# Tuning a minibinder against 6-phosphogluconolactonase

The target is an alphaproteobacterial 6-phosphogluconolactonase, an enzyme of the pentose phosphate pathway. The site is a patch of helices, loops and a little strand, where small hydrophobic side chains lie among arginines.

Target sequence: MLETYSSADALGEACAHAVAACLSEALKTRGRAGLVATGGRSPGPVYDRLAKARLDWARVVVTLSDERCVEASSPDSNARQVRERLLVGEAAKAHLLPLWPRPDPAAIRALLPFDAVLLGMGEDGHVASLIPGDPGLAHALSTKEHLVDVPEGLGKPPTARVSLTMSALTQARSVFLLIAGDAKREVIRRAQAGEDLPVGRLLAGSAAPVRIFWSPTH

Starting binder, 69 residues in three helices: MREPEEKRRLAEEALRIFRSQPPGRAVPEAIERVREHPLVRGMSSNEIFIYLFVRAVELEEERAARRRR

Here is the predicted structure of the unmutated complex.
């Protein structure tokens, strides 16, 4: 289950190769592909390499695991990070489906099952913006809806957010969880031992096995 | 003008794009062909593509359901 890499660069290369293979298969068999991208420190090395993959990017939709409810130009915008790091060169031909402002739910539904989902994880075991301490978390983990609003004050930055729900995140052909450091590895151990964390619900509920990519540092 | 027929026409165009051989030119050209259509007028290229994506998926699902009958 846990795939160990000596560095963030090695992790990035392996994960980018695996994601590119998922997208390539989708393009070959279905003529289109859906990718869920995420923010944070972990996916940068993956994006750098994935952007160079030889794919028919013009048929790819990229959406987000979650988004801060801020202007697209903000340094806190996940869409901005994805545009600047992933959607470059040939990959700029891909079509970003933002989560802020909220999209038509039909657009999310049409991407299901996602062909690849990239996620990070917090030390509290959160994925996307499914955050322990959110009064709405139980709903976000159990609803059949695909999007939820997250109130300000819960994350870093403490902006309001829109997040994919657990229902949406578990409907994927491949899920890639990117983590670094001993603390994050311990959170995975706790979830696998039965502690009720959002990442544990992801691991248990996903239609396909979640691949966990780990490196000692970012 | 009948909206369901117009939606179906756009869905059929979207399926042609997705089933065509892959050079990227087909997608930008398809977006430009439909840009002035009332159902997508005023949308950005990304929005138009996503609209077409949704319509293609819906048509594929409709056709699959019909085959089971």
């Amino acid at each position: 289950m846990l795939e160990t890499y000596s560095s963030a660069d090695a992790l990035g290369e392996a994960c980018a190769h695996a994601v590119a293979a998922c997208l390539s298969e989708a393009l070959k068999t279905r003529g289109r592909a859906g990718l869920v991208a995420t923010g944070g420190r972990s996916p940068g090395p993956v994006y750098d390499r994935l952007a160079k993959a030889r794919l028919d990017w013009a048929r790819v939709v990229v959406t987000l695991s979650d988004e801060r409810c801020v202007e697209a130009s903000s340094p806190d915008s996940n869409a901005r990070q994805v545009r600047e790091r992933l959607l470059v060169g040939e990959a700029a031909k891909a079509h970003l489906l933002p989560l802020w402002p909220r999209p038509d739910p039909a657009a999310i539904r049409a991407l299901l099952p996602f062909d690849a989902v990239l996620l990070g994880m917090g030390e509290d075991g959160h994925v996307a913006s499914l955050i322990p301490g959110d009064p709405g978390l139980a709903h976000a983990l159990s609803t059949k809806e695909h999007l939820v609003d997250v109130p300000e004050g819960l994350g870093k930055p403490p902006t309001a957010r829109v997040s994919l729900t657990m229902s949406a995140l578990t409907q994927a052909r491949s899920v890639f969880l990117l983590i670094a450091g001993d603390a994050k590895r311990e959170v995975i151990r706790r979830a696998q031992a039965g502690e009720d964390l959002p990442v544990g619900r992801l691991l248990a509920g996903s239609a396909a096995p979640v691949r966990i990519f780990w490196s000692p540092t970012h | 003008m009948r909206e369901p027929e117009e939606k179906r026409r756009l869905a059929e165009e979207a399926l042609r794009i997705f089933r065509s051989q892959p050079p990227g030119r087909a997608v930008p050209e398809a977006i430009e062909r439909v840009r002035e259509h009332p159902l997508v007028r005023g949308m950005s290229s990304n929005e138009i593509f996503i609209y077409l994506f949704v319509r293609a998926v819906e048509l594929e699902e409709e056709r699959a359901a019909r085959r089971r009958r």

All structures and outcomes here are computational predictions, judged at the interface rather than measured.

The binder's third helix supplies most of the starting contacts. Its F49, I50, F53, V54 and V57 cover a surface that includes the target's V61, L97 and A110, while its E60 and E61 pair with target R32 and R109. The end of its first helix hydrogen-bonds to target R59. Each round modifies the working design, the best so far.

## Round 1: F53Y and E61K

Binder F53 packs against target R32, V61, A110 and L111, and binder E61 forms the salt bridge to target R109. With both substitutions, the predicted grip tightens, and this becomes the working design. Y53 keeps the same neighbours, while K61 makes no steady contact. Tyrosine's hydroxyl may suit the partly polar surroundings, but the contacts do not explain a gain that costs a salt bridge.

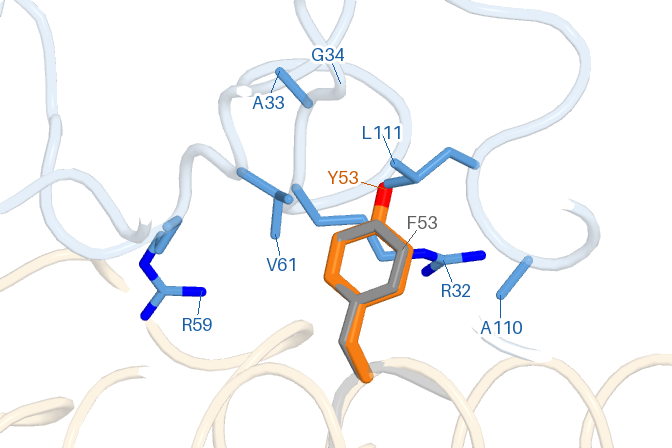
F53Y near target R32, V61, A110 and L111, with the old side chain gray, the new one orange and target residues blue. Here and below, any dashes link polar atoms that lie close in one sampled model; the description keeps to bonds found in a majority of the models.

## Round 2: S45D and Y53V

Binder S45 grazes target H95, and Y53 lies across target R32, V61, A110 and L111. With these substitutions, the modelled hold loosens sharply. No reliable pose emerges, and the pair is dropped. Losing the ring or adding a charge could be responsible, at least in this sequence.

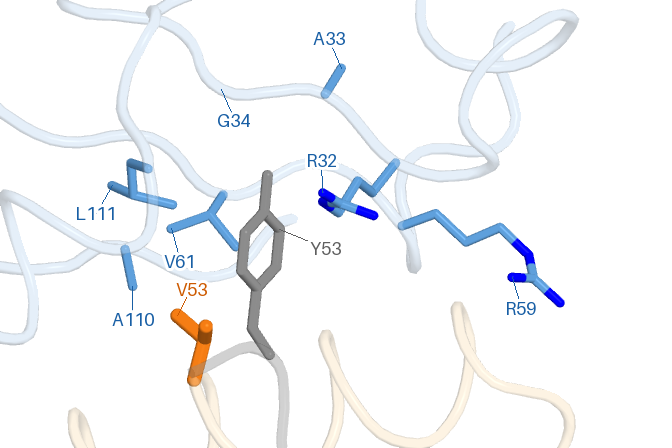
Y53V near target R32, V61, A110 and L111.

## Round 3: F18I, V27E and V57I

Binder F18 rests on target G31 and R32 and makes a backbone hydrogen bond to target R59. Binder V27 meets target A58 and R59, and binder V57 meets target A110. Given these substitutions, expected binding is greatly diminished. The binder has no convincing placement; a carboxylate in a nonpolar contact is one plausible cause.

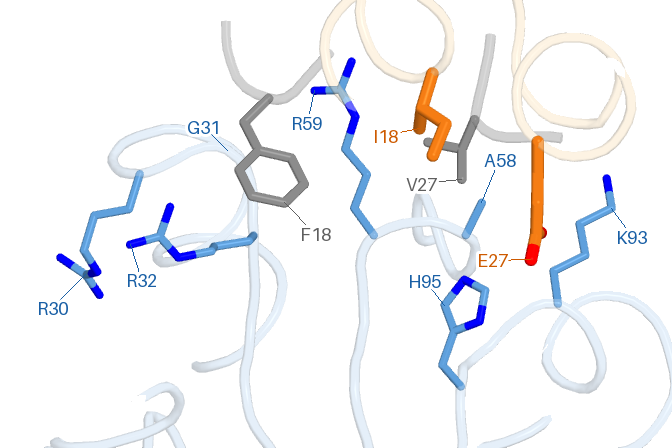
V27E and F18I near target G31, R32, A58 and R59.

## Round 4: F18H and Y53F

Binder F18 and Y53 both lean on target R32. Predicted binding drops steeply, leaving no dependable pose. Since the starting design docks with F53, suspicion falls on the more polar histidine, although phenylalanine is untested on its own alongside binder K61.

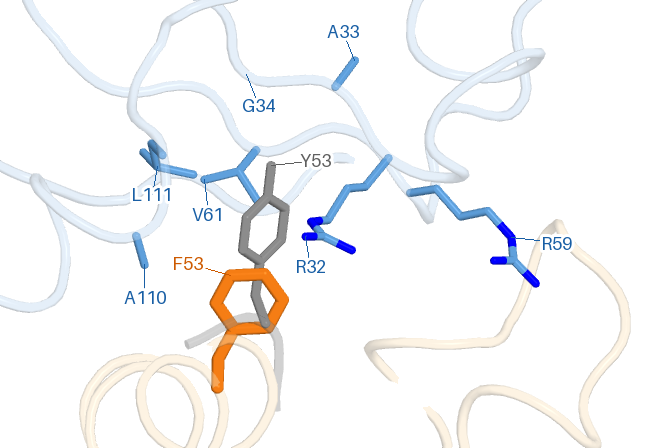
Y53F near target R32, V61, A110 and L111.

## Round 5: F18Y and P22L

Binder F18 sits against target G31 and R32, while P22, in the following loop, brushes target R59. The variant is probably far looser than the working design, by the model's estimate. Y18 loses that packing and only skims target R59. The L22 backbone gains a hydrogen bond to this arginine, but binder I17 loses its own, suggesting an unfavourable local rearrangement.

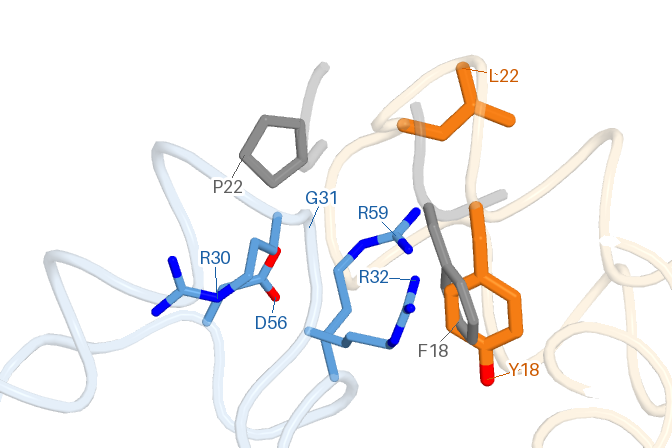
F18Y and P22L near target G31, R32 and R59.

## Round 6: Q21R, R63L and R67A

None of the binder's Q21, R63 and R67 touches the target steadily. The computed grip tightens, and all three substitutions are carried forward. R21 just reaches target R59, L63 and A67 make no steady contact, and binder F18 loses its backbone hydrogen bond. These contacts hardly explain the gain, though a lower net positive charge may help against an arginine-rich site.

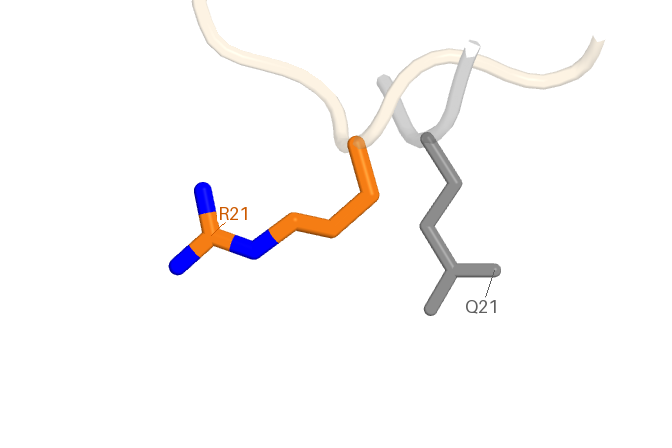
Q21R, with no target residue close enough to be drawn.

## Round 7: F18M, P22Y and A26I

Binder F18 packs on target R32, P22 grazes target D56 and R59, and A26 also grazes that R59. With these substitutions, the predicted hold weakens greatly. M18 keeps the packing, and new hydrogen bonds link binder M18 and S20 to target R59 and binder N46 to the target's L96 backbone. However, Y22 and I26 make no steady contact, binder I17 loses its hydrogen bond, and binder V27 leaves target A58 and R59. The bulkier residues may displace the second helix.

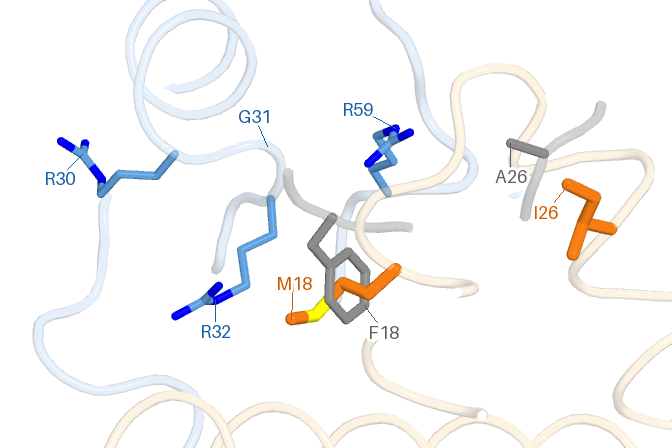
F18M and A26I near target G31, R32 and R59.

## Round 8: F18V and F49L

Binder F18 covers target R32, and F49 spans target R59, V61 and H95. The model expects much poorer binding from this pair and cannot place the binder reliably. Removing both rings probably leaves too little packing surface.

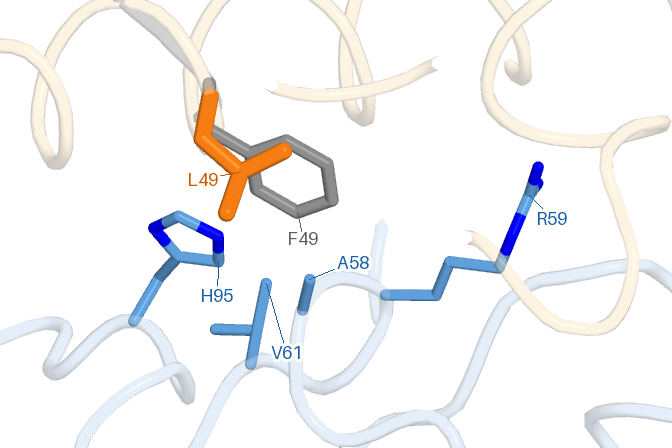
F49L, laid onto the earlier design's pose, near target A58, R59, V61 and H95.

## Round 9: F18R and V27A

Binder F18 lies against target R32, and V27 against target A58 and R59. Binding falls heavily in the prediction. R18 still packs on target R32 but brings like charges together, and A27 makes no steady contact. Binder I17 loses its hydrogen bond and F49 slips off target R59 and V61, although binder N46 gains a bond to the target's L96 backbone. Repulsion and lost packing probably both contribute.

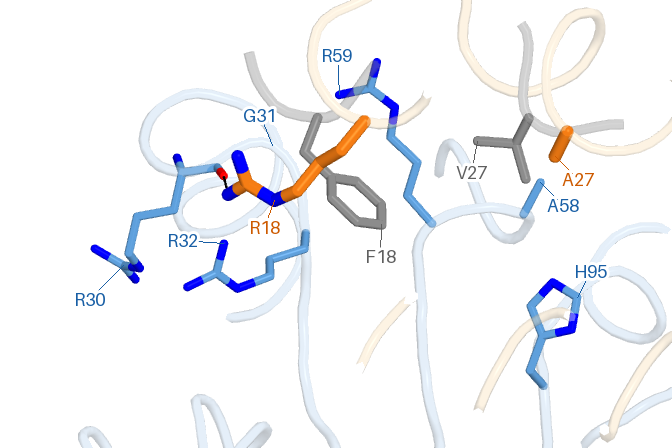
F18R and V27A near target R32, A58 and R59.

## Round 10: A11G and A56I

Neither binder A11 nor A56 has a steady partner on the target. The model marks this variant as probably much looser, with no trustworthy pose. Contacts offer no explanation, but glycine and β-branched isoleucine both favour helices less than alanine, so the binder's fold may suffer.

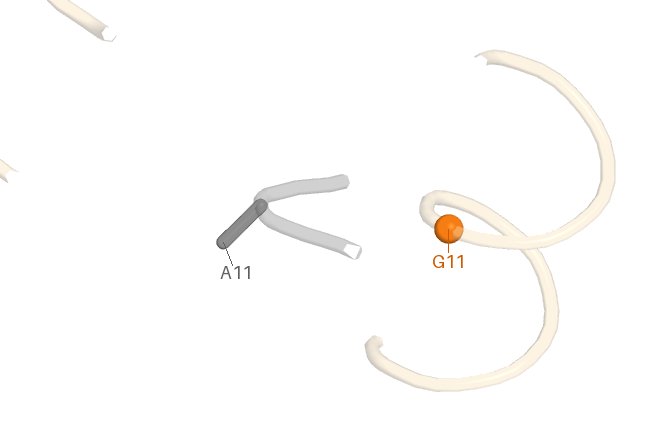
A11G, laid onto the earlier design's pose, with no target residue close enough to be drawn.

## Round 11: I17R and A26K

Binder I17 makes a backbone hydrogen bond to target R59, which A26 lightly touches. The modelled grip loosens severely. Neither new residue makes steady contact, binder V27 and F49 both lose target R59, and V27 also loses target A58. Binder N46 gains its bond to the target's L96 backbone. The added positive charges plausibly repel the arginine.

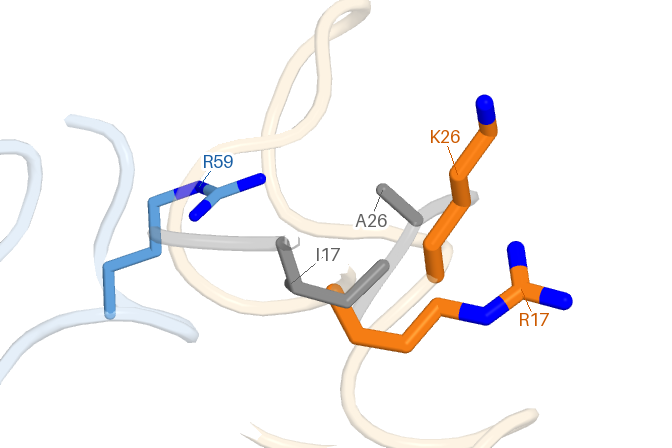
I17R and A26K near target R59.

## Round 12: F18L, P22I and I50S

Binder F18 packs on target R32, P22 skims target D56 and R59, and I50 sits on target V61 and L97. With these substitutions, the expected hold is far weaker, and the pose is uncertain. Serine seems too small and polar for that hydrophobic patch, though its effect is not isolated.

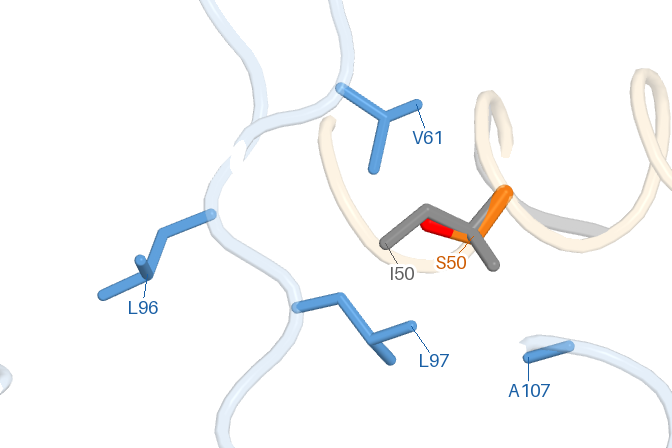
I50S, laid onto the earlier design's pose, near target V61, L96, L97 and A107.

## Round 13: F49L and I50V

Binder F49 and I50 share target V61, with the former also reaching target R59 and H95 and the latter target L97. Given this pair, predicted binding is sharply reduced, and no clear pose remains. Both substitutions are conservative, but shrinking adjacent side chains probably underfills the central contact.

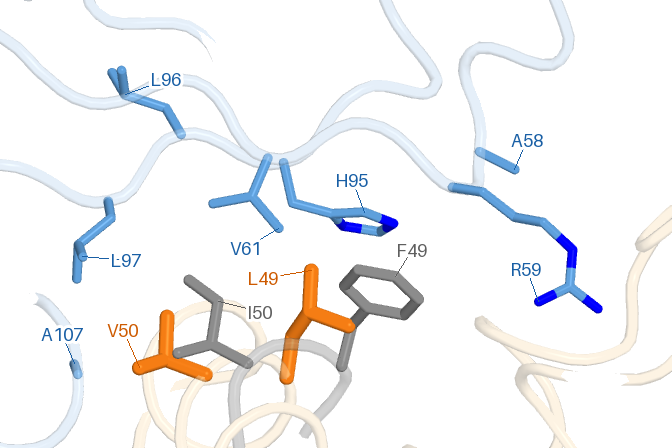
I50V and F49L near target R59, V61, H95 and L97.

## Round 14: F18L, P22F and Y53Q

Binder F18 and Y53 flank target R32, with Y53 extending to target V61, A110 and L111; binder P22 brushes target D56 and R59. Computed binding drops a long way, without a credible pose. Polar glutamine may be a poor match for the nonpolar surface under the tyrosine.

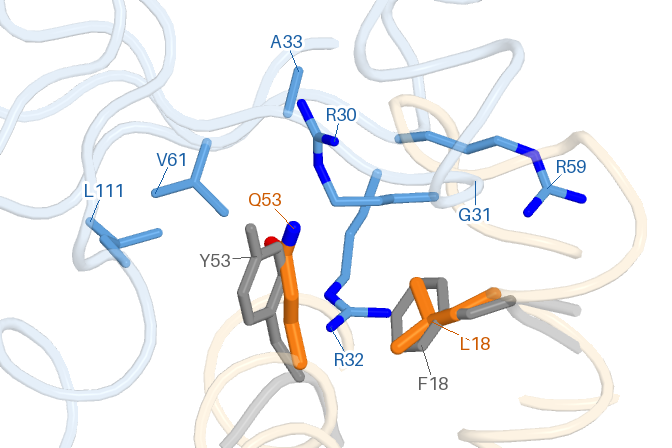
Y53Q and F18L, laid onto the earlier design's pose, near target R32, V61 and L111.

## Round 15: F18L, P22F and L63R

Binder F18 rests on target R32, P22 grazes target D56 and R59, and L63 has no steady partner. The prediction is probably looser than the working design, which stays. L18 keeps the packing and adds a backbone hydrogen bond to target R59, while F22 and R63 make no steady contact. The contacts leave the decline unexplained, but its smaller size suggests that Y53Q contributed in round 14.

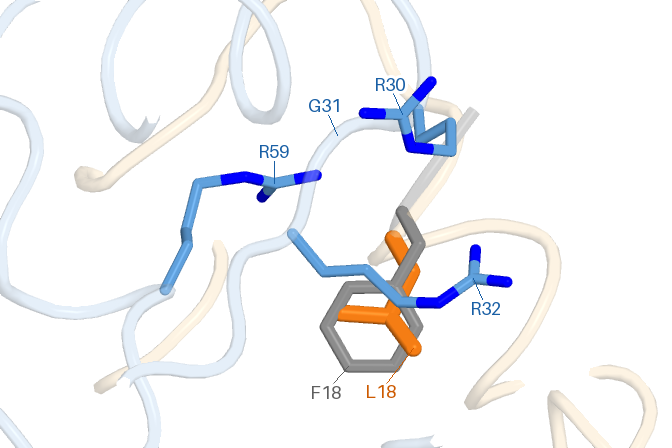
F18L near target G31, R32 and R59.

## Round 16: S45D, Y53V and K61E

Binder S45 grazes target H95, Y53 covers target R32, V61, A110 and L111, and K61 just reaches target R109. The predicted grip tightens, making this the working design. D45 still grazes target H95, V53 packs only on target R32, and E61 restores the salt bridge to target R109. S45D and Y53V fared very badly in round 2, so context matters. The salt bridge may make the difference, but the round 6 substitutions are also present now.

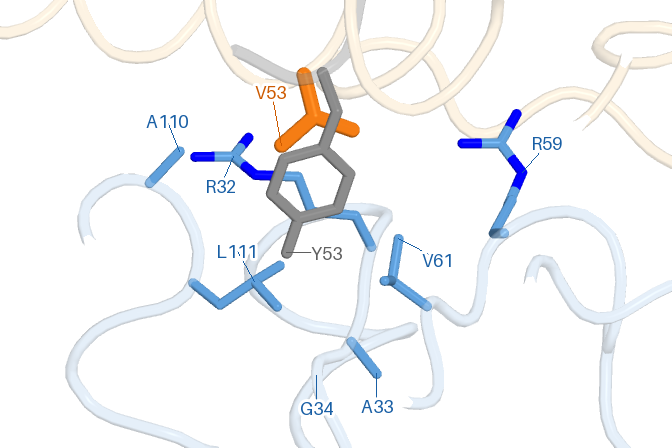
Y53V near target R32, V61, A110 and L111.

## Round 17: I17V and F18L

The backbone of binder I17 bonds to target R59, and F18 packs on target G31 and R32. With these substitutions, the modelled hold stays about the same, and the working design is retained. V17 keeps the backbone bond, which needs no particular side chain. L18 keeps target R32 but not G31, binder L18 and S20 gain hydrogen bonds to target R59, and binder V53 loses its packing. Gains and losses may roughly cancel.

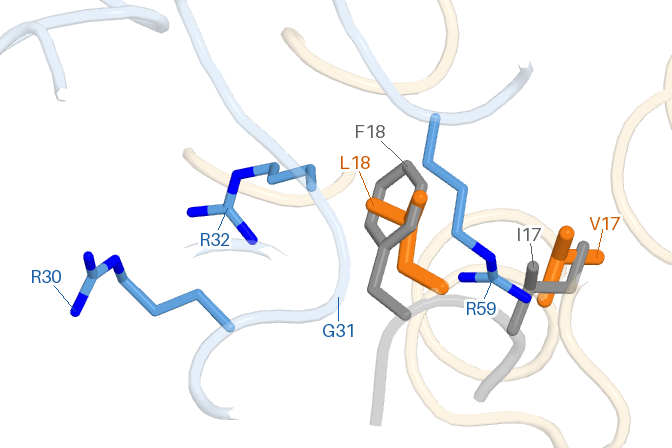
F18L and I17V near target G31, R32 and R59.

## Round 18: A26G, I31L and V54I

Binder A26 and I31 lightly touch target R59 and H95 respectively, while V54 fits against target A106, A107 and A110. The model expects far weaker binding and finds no reliable pose. Isoleucine may crowd those alanines, or the other substitutions may unsettle the binder's second helix.

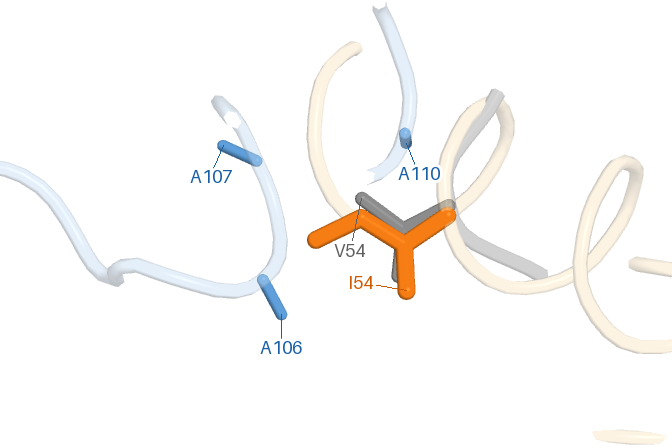
V54I, laid onto the earlier design's pose, near target A106, A107 and A110.

## The resulting design

The best design overall comes from round 16: MREPEEKRRLAEEALRIFRSRPPGRAVPEAIERVREHPLVRGMSDNEIFIYLVVRAVELEEELAARARR

It differs from the start by Q21R, S45D, F53V, R63L and R67A, and is predicted to bind far better, with a confidently modelled interface. In this complex, binder R21 packs on target K28 and G31 and hydrogen-bonds to the K28 backbone.

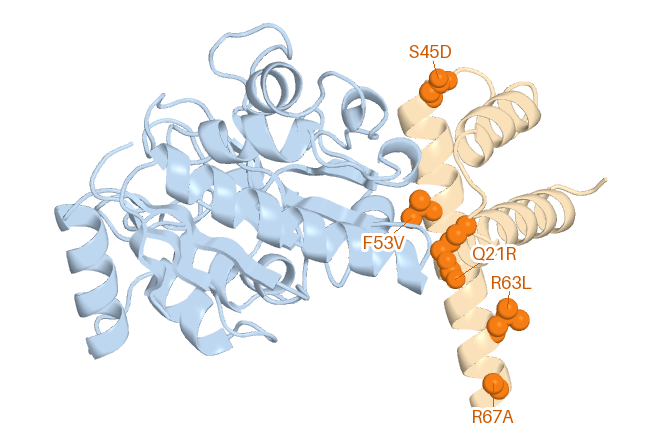
The final complex, with the target pale blue, the binder pale orange and side chains that differ from the start as orange spheres.

## What this target wants

Because substitutions come in groups, individual preferences are inferences. The predictions favour a hydrophobic face on the binder's third helix: aromatic F49 and full-sized I50 over target V61, and compact V54 and V57 against the target's alanines. Binder position 53 can hold a ring or, in a suitable background, valine. Around this face, the best design pairs binder E60 and E61 with target R32 and R109, and binder N46 with target H95.

Elsewhere, the models favour phenylalanine at binder position 18 against target R32, with leucine tolerated alongside I17V. They also favour keeping binder V27 on target A58 and R59, and the backbone hydrogen bond from binder position 17 to that arginine.

The predictions argue against shrinking binder positions 49 and 50, placing positive charge at 17, 18 or 26, replacing P22 with bulky residues, and putting glycine in the helices. Extra hydrogen bonds do not rescue the modelled variants that lose packing around target R59.